Scientist: This site on a DUF1731 domain-containing protein from Caulobacteraceae combines a strand edge, greasy helical side chains and scattered charges. How can a minibinder satisfy all three?

The target is: MFGPGEKGNYSNLAGALKRGLFAYPGRKTTIKSGGFVDELLAAIEFAIEKQEAEITFNFAYPTESTTEDIVKTFGRVSSVGVKYPILPIAPLLAIAWGFEVLSKLGFKNPIHRERIWKLVRSTRVKPGWLLSNGYVFETDIEAALKTWSQETQGTFA

The starting binder is: QRLHLTFPDIDAEDMDNVEVRINRGADAYRVTIRFRDDDDDDDDEEIIEFYVYLDDDADYYELYVN

Modelled complex:
Amino acid sequence: MFGPGEKGNYSNLAGALKRGLFAYPGRKTTIKSGGFVDELLAAIEFAIEKQEAEITFNFAYPTESTTEDIVKTFGRVSSVGVKYPILPIAPLLAIAWGFEVLSKLGFKNPIHRERIWKLVRSTRVKPGWLLSNGYVFETDIEAALKTWSQETQGTFA
Amino acid sequence: QRLHLTFPDIDAEDMDNVEVRINRGADAYRVTIRFRDDDDDDDDEEIIEFYVYLDDDADYYELYVN
Repeated sequence: MFGPGEKGNYSNLAGALKRGLFAYPGRKTTIKSGGFVDELLAAIEFAIEKQEAEITFNFAYPTESTTEDIVKTFGRVSSVGVKYPILPIAPLLAIAWGFEVLSKLGFKNPIHRERIWKLVRSTRVKPGWLLSNGYVFETDIEAALKTWSQETQGTFA
Repeated sequence: QRLHLTFPDIDAEDMDNVEVRINRGADAYRVTIRFRDDDDDDDDEEIIEFYVYLDDDADYYELYVN
């Protein structure tokens, strides 16, 4: 998810791209699920209009986007660069293993090999209920990033 | 009428999954939004819960974090 006040993967990516200090972890073809907060609210309104006793659904854009697709989309909506290297996963795992050893010795840190694998692992959340029930998405990722940029004066914060 | 929701200062790092649950009550819908990691959830789950009342007046729904 992304939008004003979000502090997750999209906000972190935006910061790295603005600094020009980004590298794809392991590959640039990892699929990332995402959605804009305004579209989430539209989906909730749609579901409420069904007037059912209980509804549970997953929210994501139906179009799969790779990390590279998202980086290029940021380039289209802002003045950041779009060409970045791929950092092979083996060095990343070795570095994370070193920090795990430090953590076992009492030097607490958030870096673990499992977190490195999560960076490479694709996330394929599908909006199955929304599509099956006739929900029509109002935005796509590019339109959403344009709106997010406008609402945050280009800071993506 | 469109709902307005602004995320507060949530630590949502690595929260790739968004699950919405809507329960209809007598006077309002209870909306629960769960943000969580796809695998091996290690307590990084964030939950927002709010009510949508059947009032036609401008209802303001604040972001509420458990």

Colleague: Its second strand pairs with the target's backbone from Ala53 to Phe59, beside the helix bearing target Ile44 and Ile48. Every structure and binding effect here is computed, not measured.

Scientist: Is binding diminished in the binder mutant p.Leu3Thr/p.Asp16Glu/p.Arg24Gln?

Colleague: No, it is predicted to be undiminished. Thr3 loses leucine's contacts with target Glu45, while the longer Glu16 adds a salt bridge to target Lys32, perhaps compensating. Gln24 keeps the backbone pairing. The starting design stays.

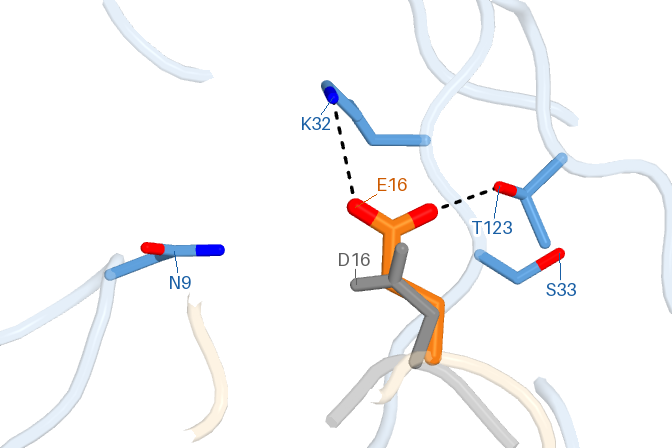
p.Asp16Glu near target Lys32 and Thr123, with old side chains gray, new ones orange and target residues blue. Here and below, any dashes link polar atoms that lie close in one sampled model; the text counts only contacts that most of the models share.

Scientist: Would p.Phe7Met/p.Arg21Lys/p.Asp39Tyr hurt its grip?

Colleague: No, predicted binding holds steady, so nothing is kept. Met7 still touches target Val37. Lys21 drops a hydrogen bond to target Thr56, and Tyr39 meets target Arg121 without the former salt bridge, suggesting neither bond is essential.

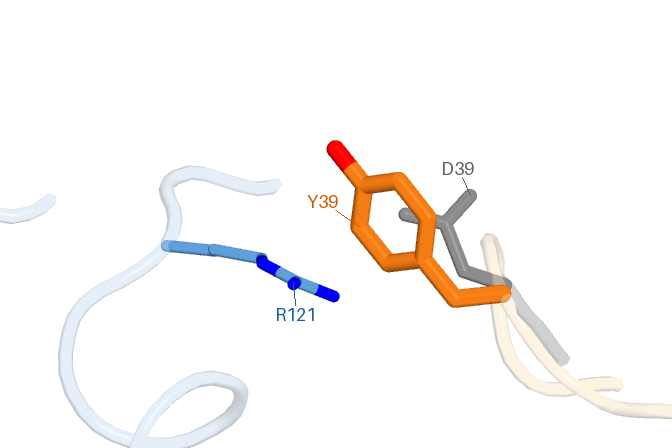
p.Asp39Tyr beside target Arg121.

Scientist: True or false: p.Asp11Leu/p.Asp16Pro/p.Asn17Tyr binds less tightly than the start.

Colleague: False; it is predicted to bind more tightly, becoming the best design so far. Previously idle position 11 now contacts target Glu6 and Lys7. Pro16 loses a hydrogen bond but stays against target Thr123, and Tyr17 covers Thr123 and Val125, which asparagine only grazed. Added packing plausibly helps, though no mutation is isolated.

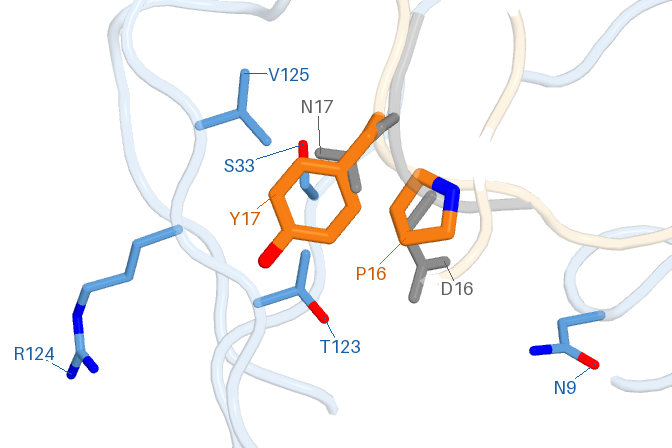
p.Asp16Pro/p.Asn17Tyr near target Thr123 and Val125.

Scientist: Summarise the binding consequence of adding p.Ala28His/p.Val31Leu/p.Glu62Val.

Colleague: Enhanced predicted binding, and all three carry forward. Leu31, on the third strand, meets target Ile44 as valine did, perhaps filling the space better. His28 and Val62 make no lasting target contact, and packing elsewhere is both gained and lost, so the cause is uncertain.

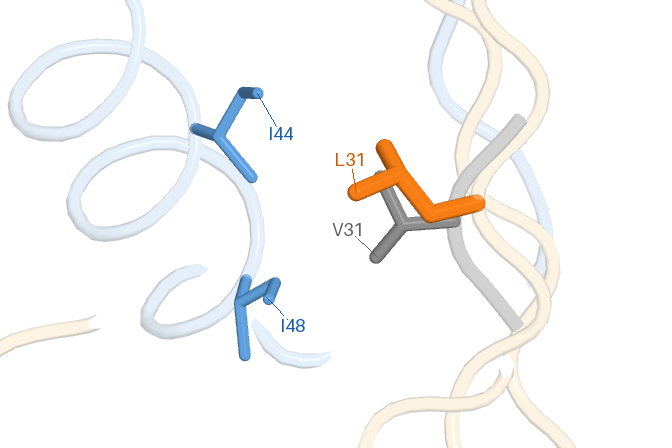
p.Val31Leu near target Ile44 and Ile48.

Scientist: Tell me whether p.Arg2Met/p.Asp14Pro/p.Tyr29Phe/p.Phe35Tyr gains or loses affinity.

Colleague: It loses much of its predicted affinity, and the binder shifts. Met2 cannot make arginine's salt bridge to target Glu138, and Pro14 abandons a hydrogen bond to target Asn9. Phe29 still meets target Ile48; Tyr35 loses a faint contact.

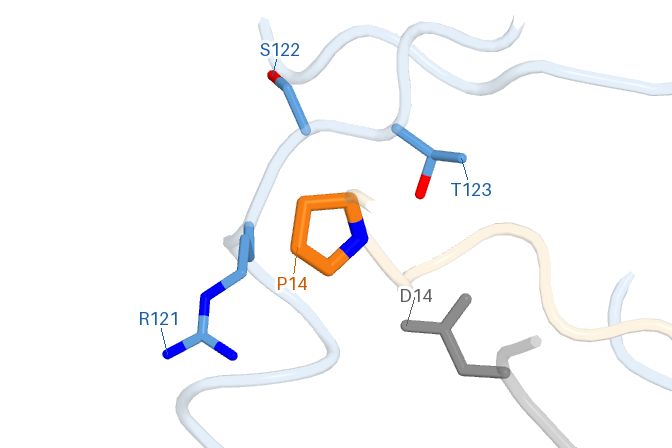
p.Asp14Pro, superposed, with target Arg121, Ser122 and Thr123.

Scientist: Is binding diminished in p.Leu3Arg/p.Leu5Phe/p.Tyr17Trp/p.Arg24Lys?

Colleague: Yes, greatly, in the prediction. Arg3 gives up leucine's packing on target Ile44 and Glu45, and Lys24 loses arginine's hydrogen bond to the target Gln51 backbone. Phe5 additionally reaches target Val37 and Trp17 keeps tyrosine's partners, but the extra bulk doesn't rescue it.

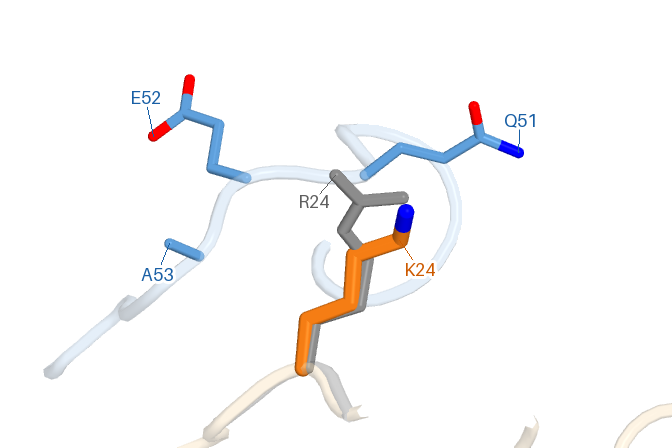
p.Arg24Lys beside target Gln51, Glu52 and Ala53.

Scientist: Would p.Pro8Ser/p.Asn23Glu/p.Phe35Leu hurt the grip?

Colleague: Yes, it is expected to weaken binding. Glu23 puts negative charge near target Glu54, which may repel it. Position 8 stays off the interface, and Leu35 loses a glancing contact with target Met1.

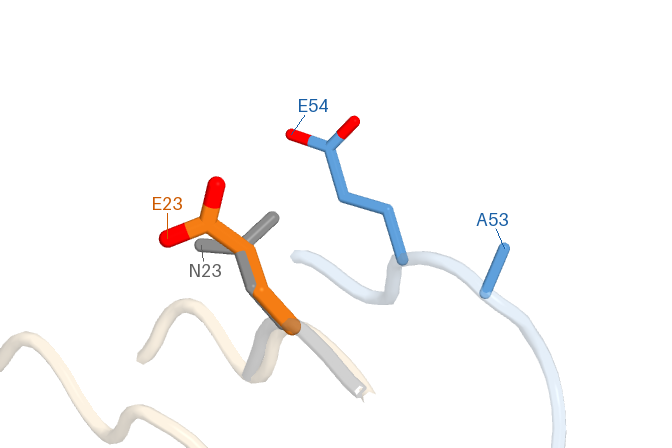
p.Asn23Glu near target Ala53 and Glu54.

Scientist: True or false: p.Leu3Phe/p.Asp14Ser/p.Val52Ile binds less tightly than the best design so far.

Colleague: True, as modelled. Phe3 moves from target Ile44 and Glu45 to Ile48, losing a hydrogen bond. Ser14 touches target Gly8 instead of bonding to Asn9, while Ile52 remains marginal.

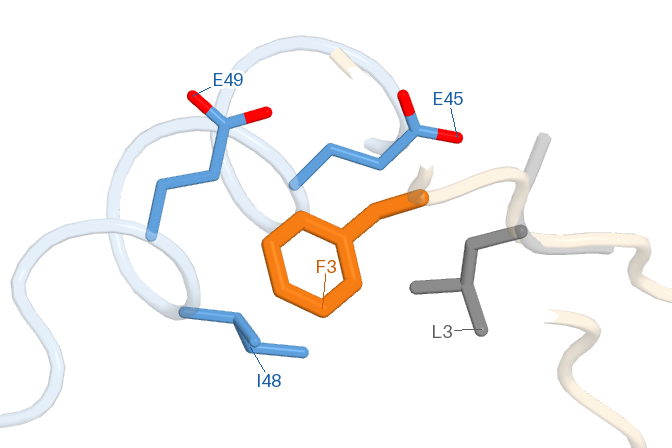
p.Leu3Phe, superposed, near target Glu45, Ile48 and Glu49.

Scientist: Summarise the consequence of p.Tyr17Trp/p.Glu19Asn/p.Arg24Asn/p.Tyr60Asn.

Colleague: Sharply reduced predicted binding, although Asn19 gains hydrogen bonds to target Phe57 and Asn58. The short Asn24 no longer reaches target Gln51 or Glu52, and Asn60 leaves target Glu45. Lost packing may outweigh the new bonds; Trp17 retains its contacts.

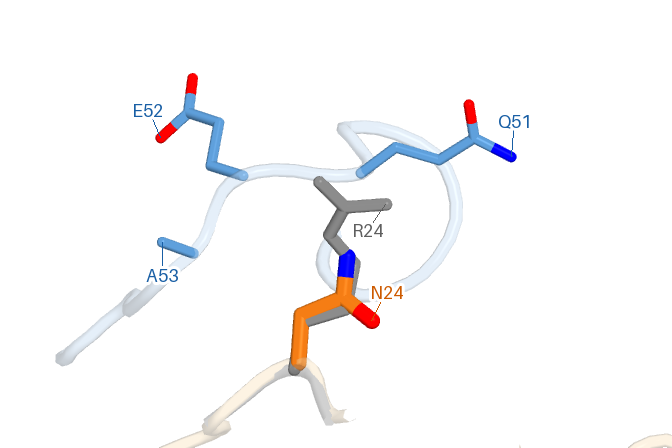
p.Arg24Asn with target Gln51, Glu52 and Ala53.

Scientist: Does p.Gln1Lys/p.Arg2Tyr/p.Leu11Asn/p.Arg24Met gain or lose affinity?

Colleague: It loses computed affinity. Tyr2 forfeits the salt bridge to target Glu138, and Asn11 leaves target Glu6. Met24 preserves arginine's packing but cannot donate its side-chain hydrogen bond. Lys1 only brushes the target.

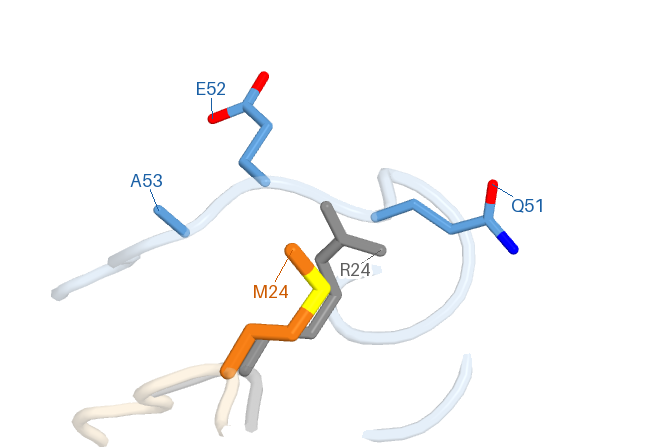
p.Arg24Met beside target Gln51, Glu52 and Ala53.

Scientist: Is binding diminished in p.Leu11Ile/p.Tyr17Arg/p.Val52Leu?

Colleague: Yes, according to the prediction. Ile11 switches from target Glu6 to Met1, Arg17 keeps tyrosine's partners, and Leu52 remains peripheral. Binder Val20 loses target Ile44, but the contacts offer no clear cause.

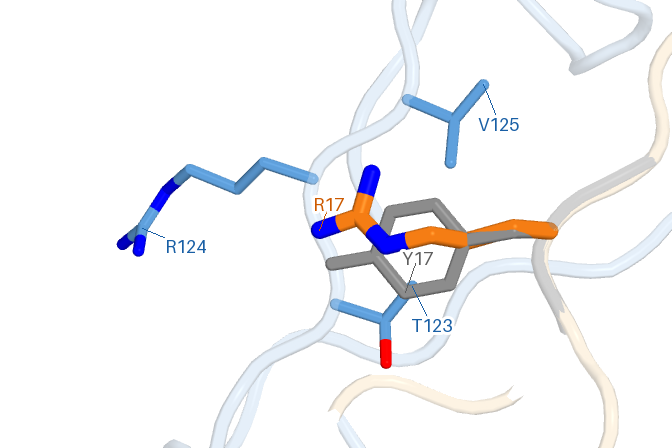
p.Tyr17Arg near target Thr123, Arg124 and Val125.

Scientist: Would p.Leu5Ala/p.Phe7Ala/p.Arg24Asn hurt the grip?

Colleague: Yes, predicted binding falls steeply, and no reliable complex emerges. Leu5 lay against target Leu41, Phe7 skimmed Val37 and Leu40, and Arg24 held the loop around target Gln51. Shortening all three probably removes too much packing.

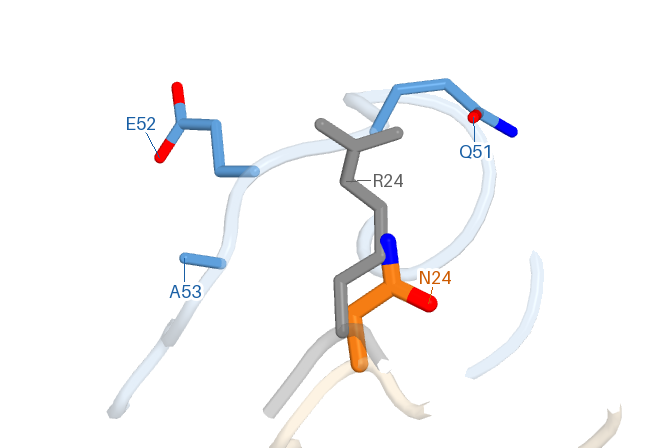
p.Arg24Asn near target Gln51, Glu52 and Ala53.

Scientist: True or false: p.Asp14Ser/p.Tyr29Phe/p.Asp37Glu binds less tightly.

Colleague: True, by prediction. Ser14 again misses the hydrogen bond to target Asn9. Glu37 keeps its charge but loses the salt bridge to target Lys118, suggesting that reach matters too. Phe29 stays on target Ile48.

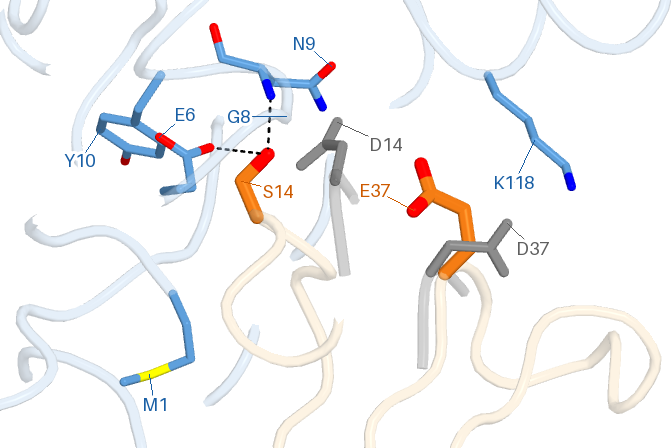
p.Asp14Ser and p.Asp37Glu, superposed, with target Asn9 and Lys118.

Scientist: Summarise the consequence of p.Asp14Ala/p.Leu31Glu/p.Phe35Gln.

Colleague: Greatly reduced predicted binding, with no trustworthy placement. Ala14 has no side-chain acceptor for target Asn9, and Glu31 puts charge where leucine met target Ile44, probably a costly burial. Gln35 replaces a ring that grazed target Met1.

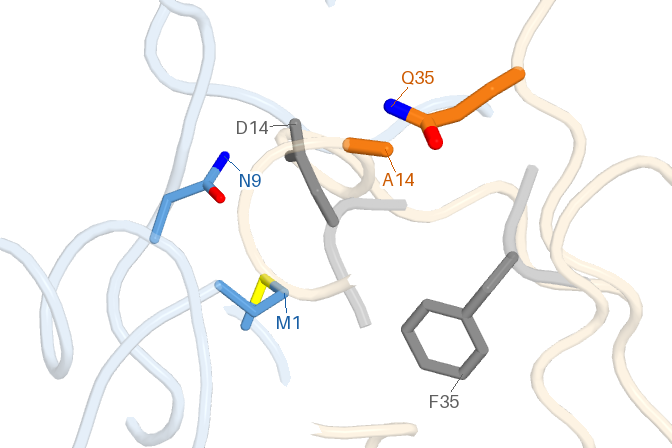
p.Asp14Ala and p.Phe35Gln with target Met1 and Asn9.

Scientist: Tell me whether p.Ala12Gln/p.Asn23Glu/p.Asp38Gly gains or loses affinity.

Colleague: Neither; predicted affinity is about unchanged, and the mutant is set aside. Gln12 leaves target Lys7, and Gly38 loses the salt bridge to target Arg121. Glu23 again approaches target Glu54, so that repulsion alone seems insufficient to explain the earlier loss.

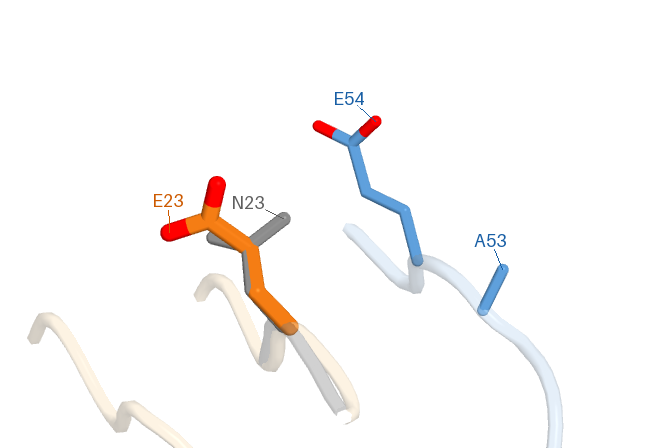
p.Asn23Glu beside target Ala53 and Glu54.

Scientist: Is binding diminished in p.Phe7Arg/p.Ile10Leu/p.Ala12Gln/p.Asn23Gln?

Colleague: No, it is predicted to be enhanced, making this the best design so far. Gln12 now bonds to the target Pro4 backbone and rests on Glu6, while neutral Gln23 lies against target Glu54. Arg7 and Leu10 make no lasting contact, and binder Arg2 swaps target Glu138 for Glu49. The credit can't be divided.

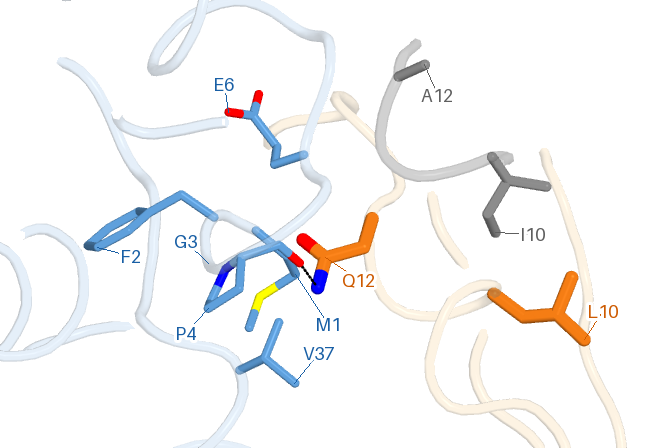
p.Ala12Gln and p.Ile10Leu, superposed, with target Pro4, Glu6 and Val37.

Scientist: Would p.Leu11Asp/p.Pro16Asp/p.Tyr17Ile/p.Leu31Val hurt the grip?

Colleague: Yes, severely in the model, and the binder repositions. Leu11 had settled onto target Val37 and Leu41, a greasy patch that charged Asp11 abandons. Asp16 loses a backbone hydrogen bond to target Ser33. The smaller Ile17 and Val31 keep their partners.

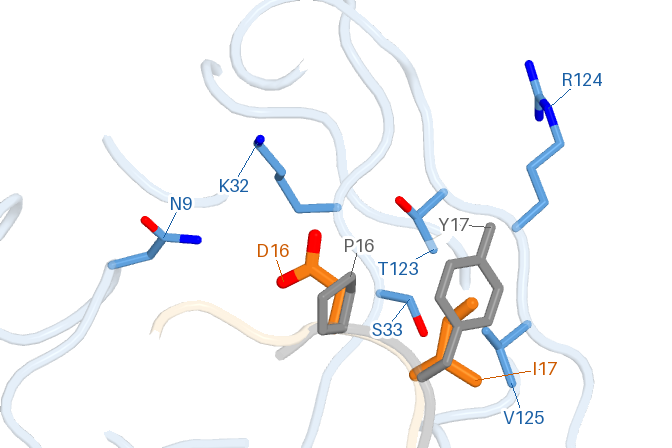
p.Pro16Asp/p.Tyr17Ile near target Ser33, Thr123 and Val125.

Scientist: True or false: p.Met15Val/p.Glu19His/p.Arg24Asn/p.Tyr60Asn binds less tightly.

Colleague: True; predicted binding is far weaker, with no dependable arrangement. Met15 grazed target Met1, Glu19 rested on Thr56, and Tyr60 covered Ile48. Every mutant containing Asn24 fares very poorly, though it never appears alone.

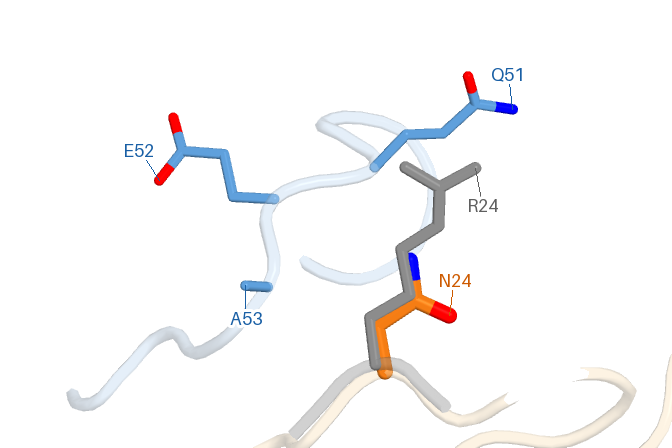
p.Arg24Asn alongside target Gln51, Glu52 and Ala53.

Scientist: Summarise the consequence of p.Glu13Phe/p.Glu19Ile/p.Val20Thr/p.Asp38Asn.

Colleague: Much reduced predicted binding, without a credible docked structure. Val20 packed on target Ile44 and Phe57, where threonine's hydroxyl may be unwelcome. Glu13 paired with the target Met1 backbone, Glu19 touched Thr56, and Asp38 bridged to Arg121, so several causes are possible.

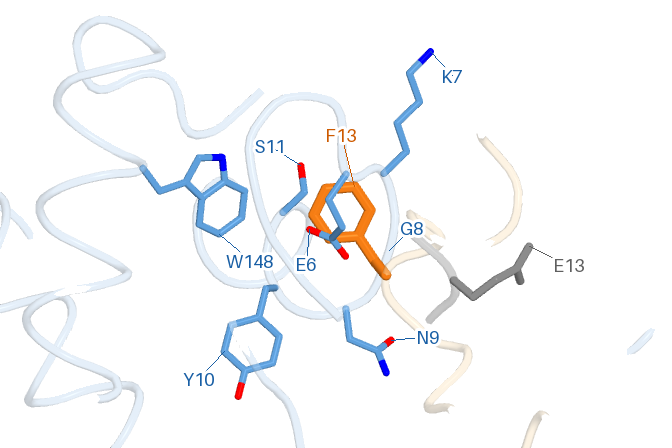
p.Glu13Phe, superposed, near target Glu6 through Ser11 and Trp148.

Scientist: Which design is best overall?

Colleague: The one combining p.Asp11Leu/p.Asp16Pro/p.Asn17Tyr, p.Ala28His/p.Val31Leu/p.Glu62Val and p.Phe7Arg/p.Ile10Leu/p.Ala12Gln/p.Asn23Gln. It is predicted to bind far better than the start, with a confidently modelled interface.

Its sequence is: QRLHLTRPDLLQEDMPYVEVRIQRGADHYRLTIRFRDDDDDDDDEEIIEFYVYLDDDADYYVLYVN

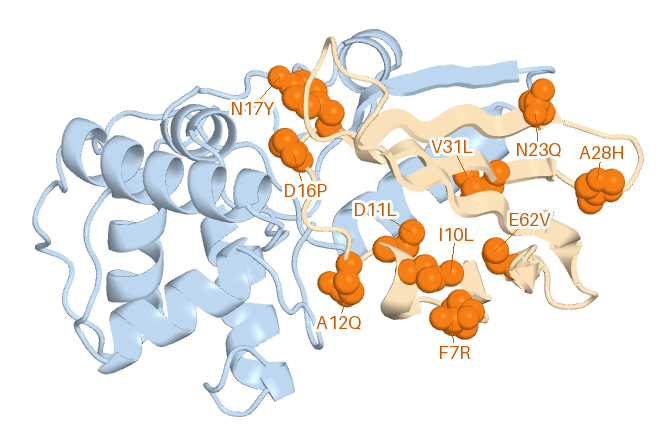
The final complex, with target pale blue, binder pale orange and changed side chains as orange spheres.

Scientist: So what does this target want?

Colleague: The predictions favor a strand paired with the target's edge, with nonpolar binder residues Val18, Val20 and Ile22 facing target Phe59, Phe57 and Ile48. They favor binder leucines at 3, 5, 11 and 31 against the helix spanning target Val37 to Ile44, and Pro16 and Tyr17 over target Thr123. Around the rim, they favor binder Arg2 near target glutamates, Gln12 bonding to target Pro4, Asp14 to target Asn9, and a long Arg24 reaching target Gln51. They disfavor charged or polar replacements in the greasy patches, replacing Asp14, and shortening position 24 to asparagine. Since the mutations come in groups, each preference remains an inference.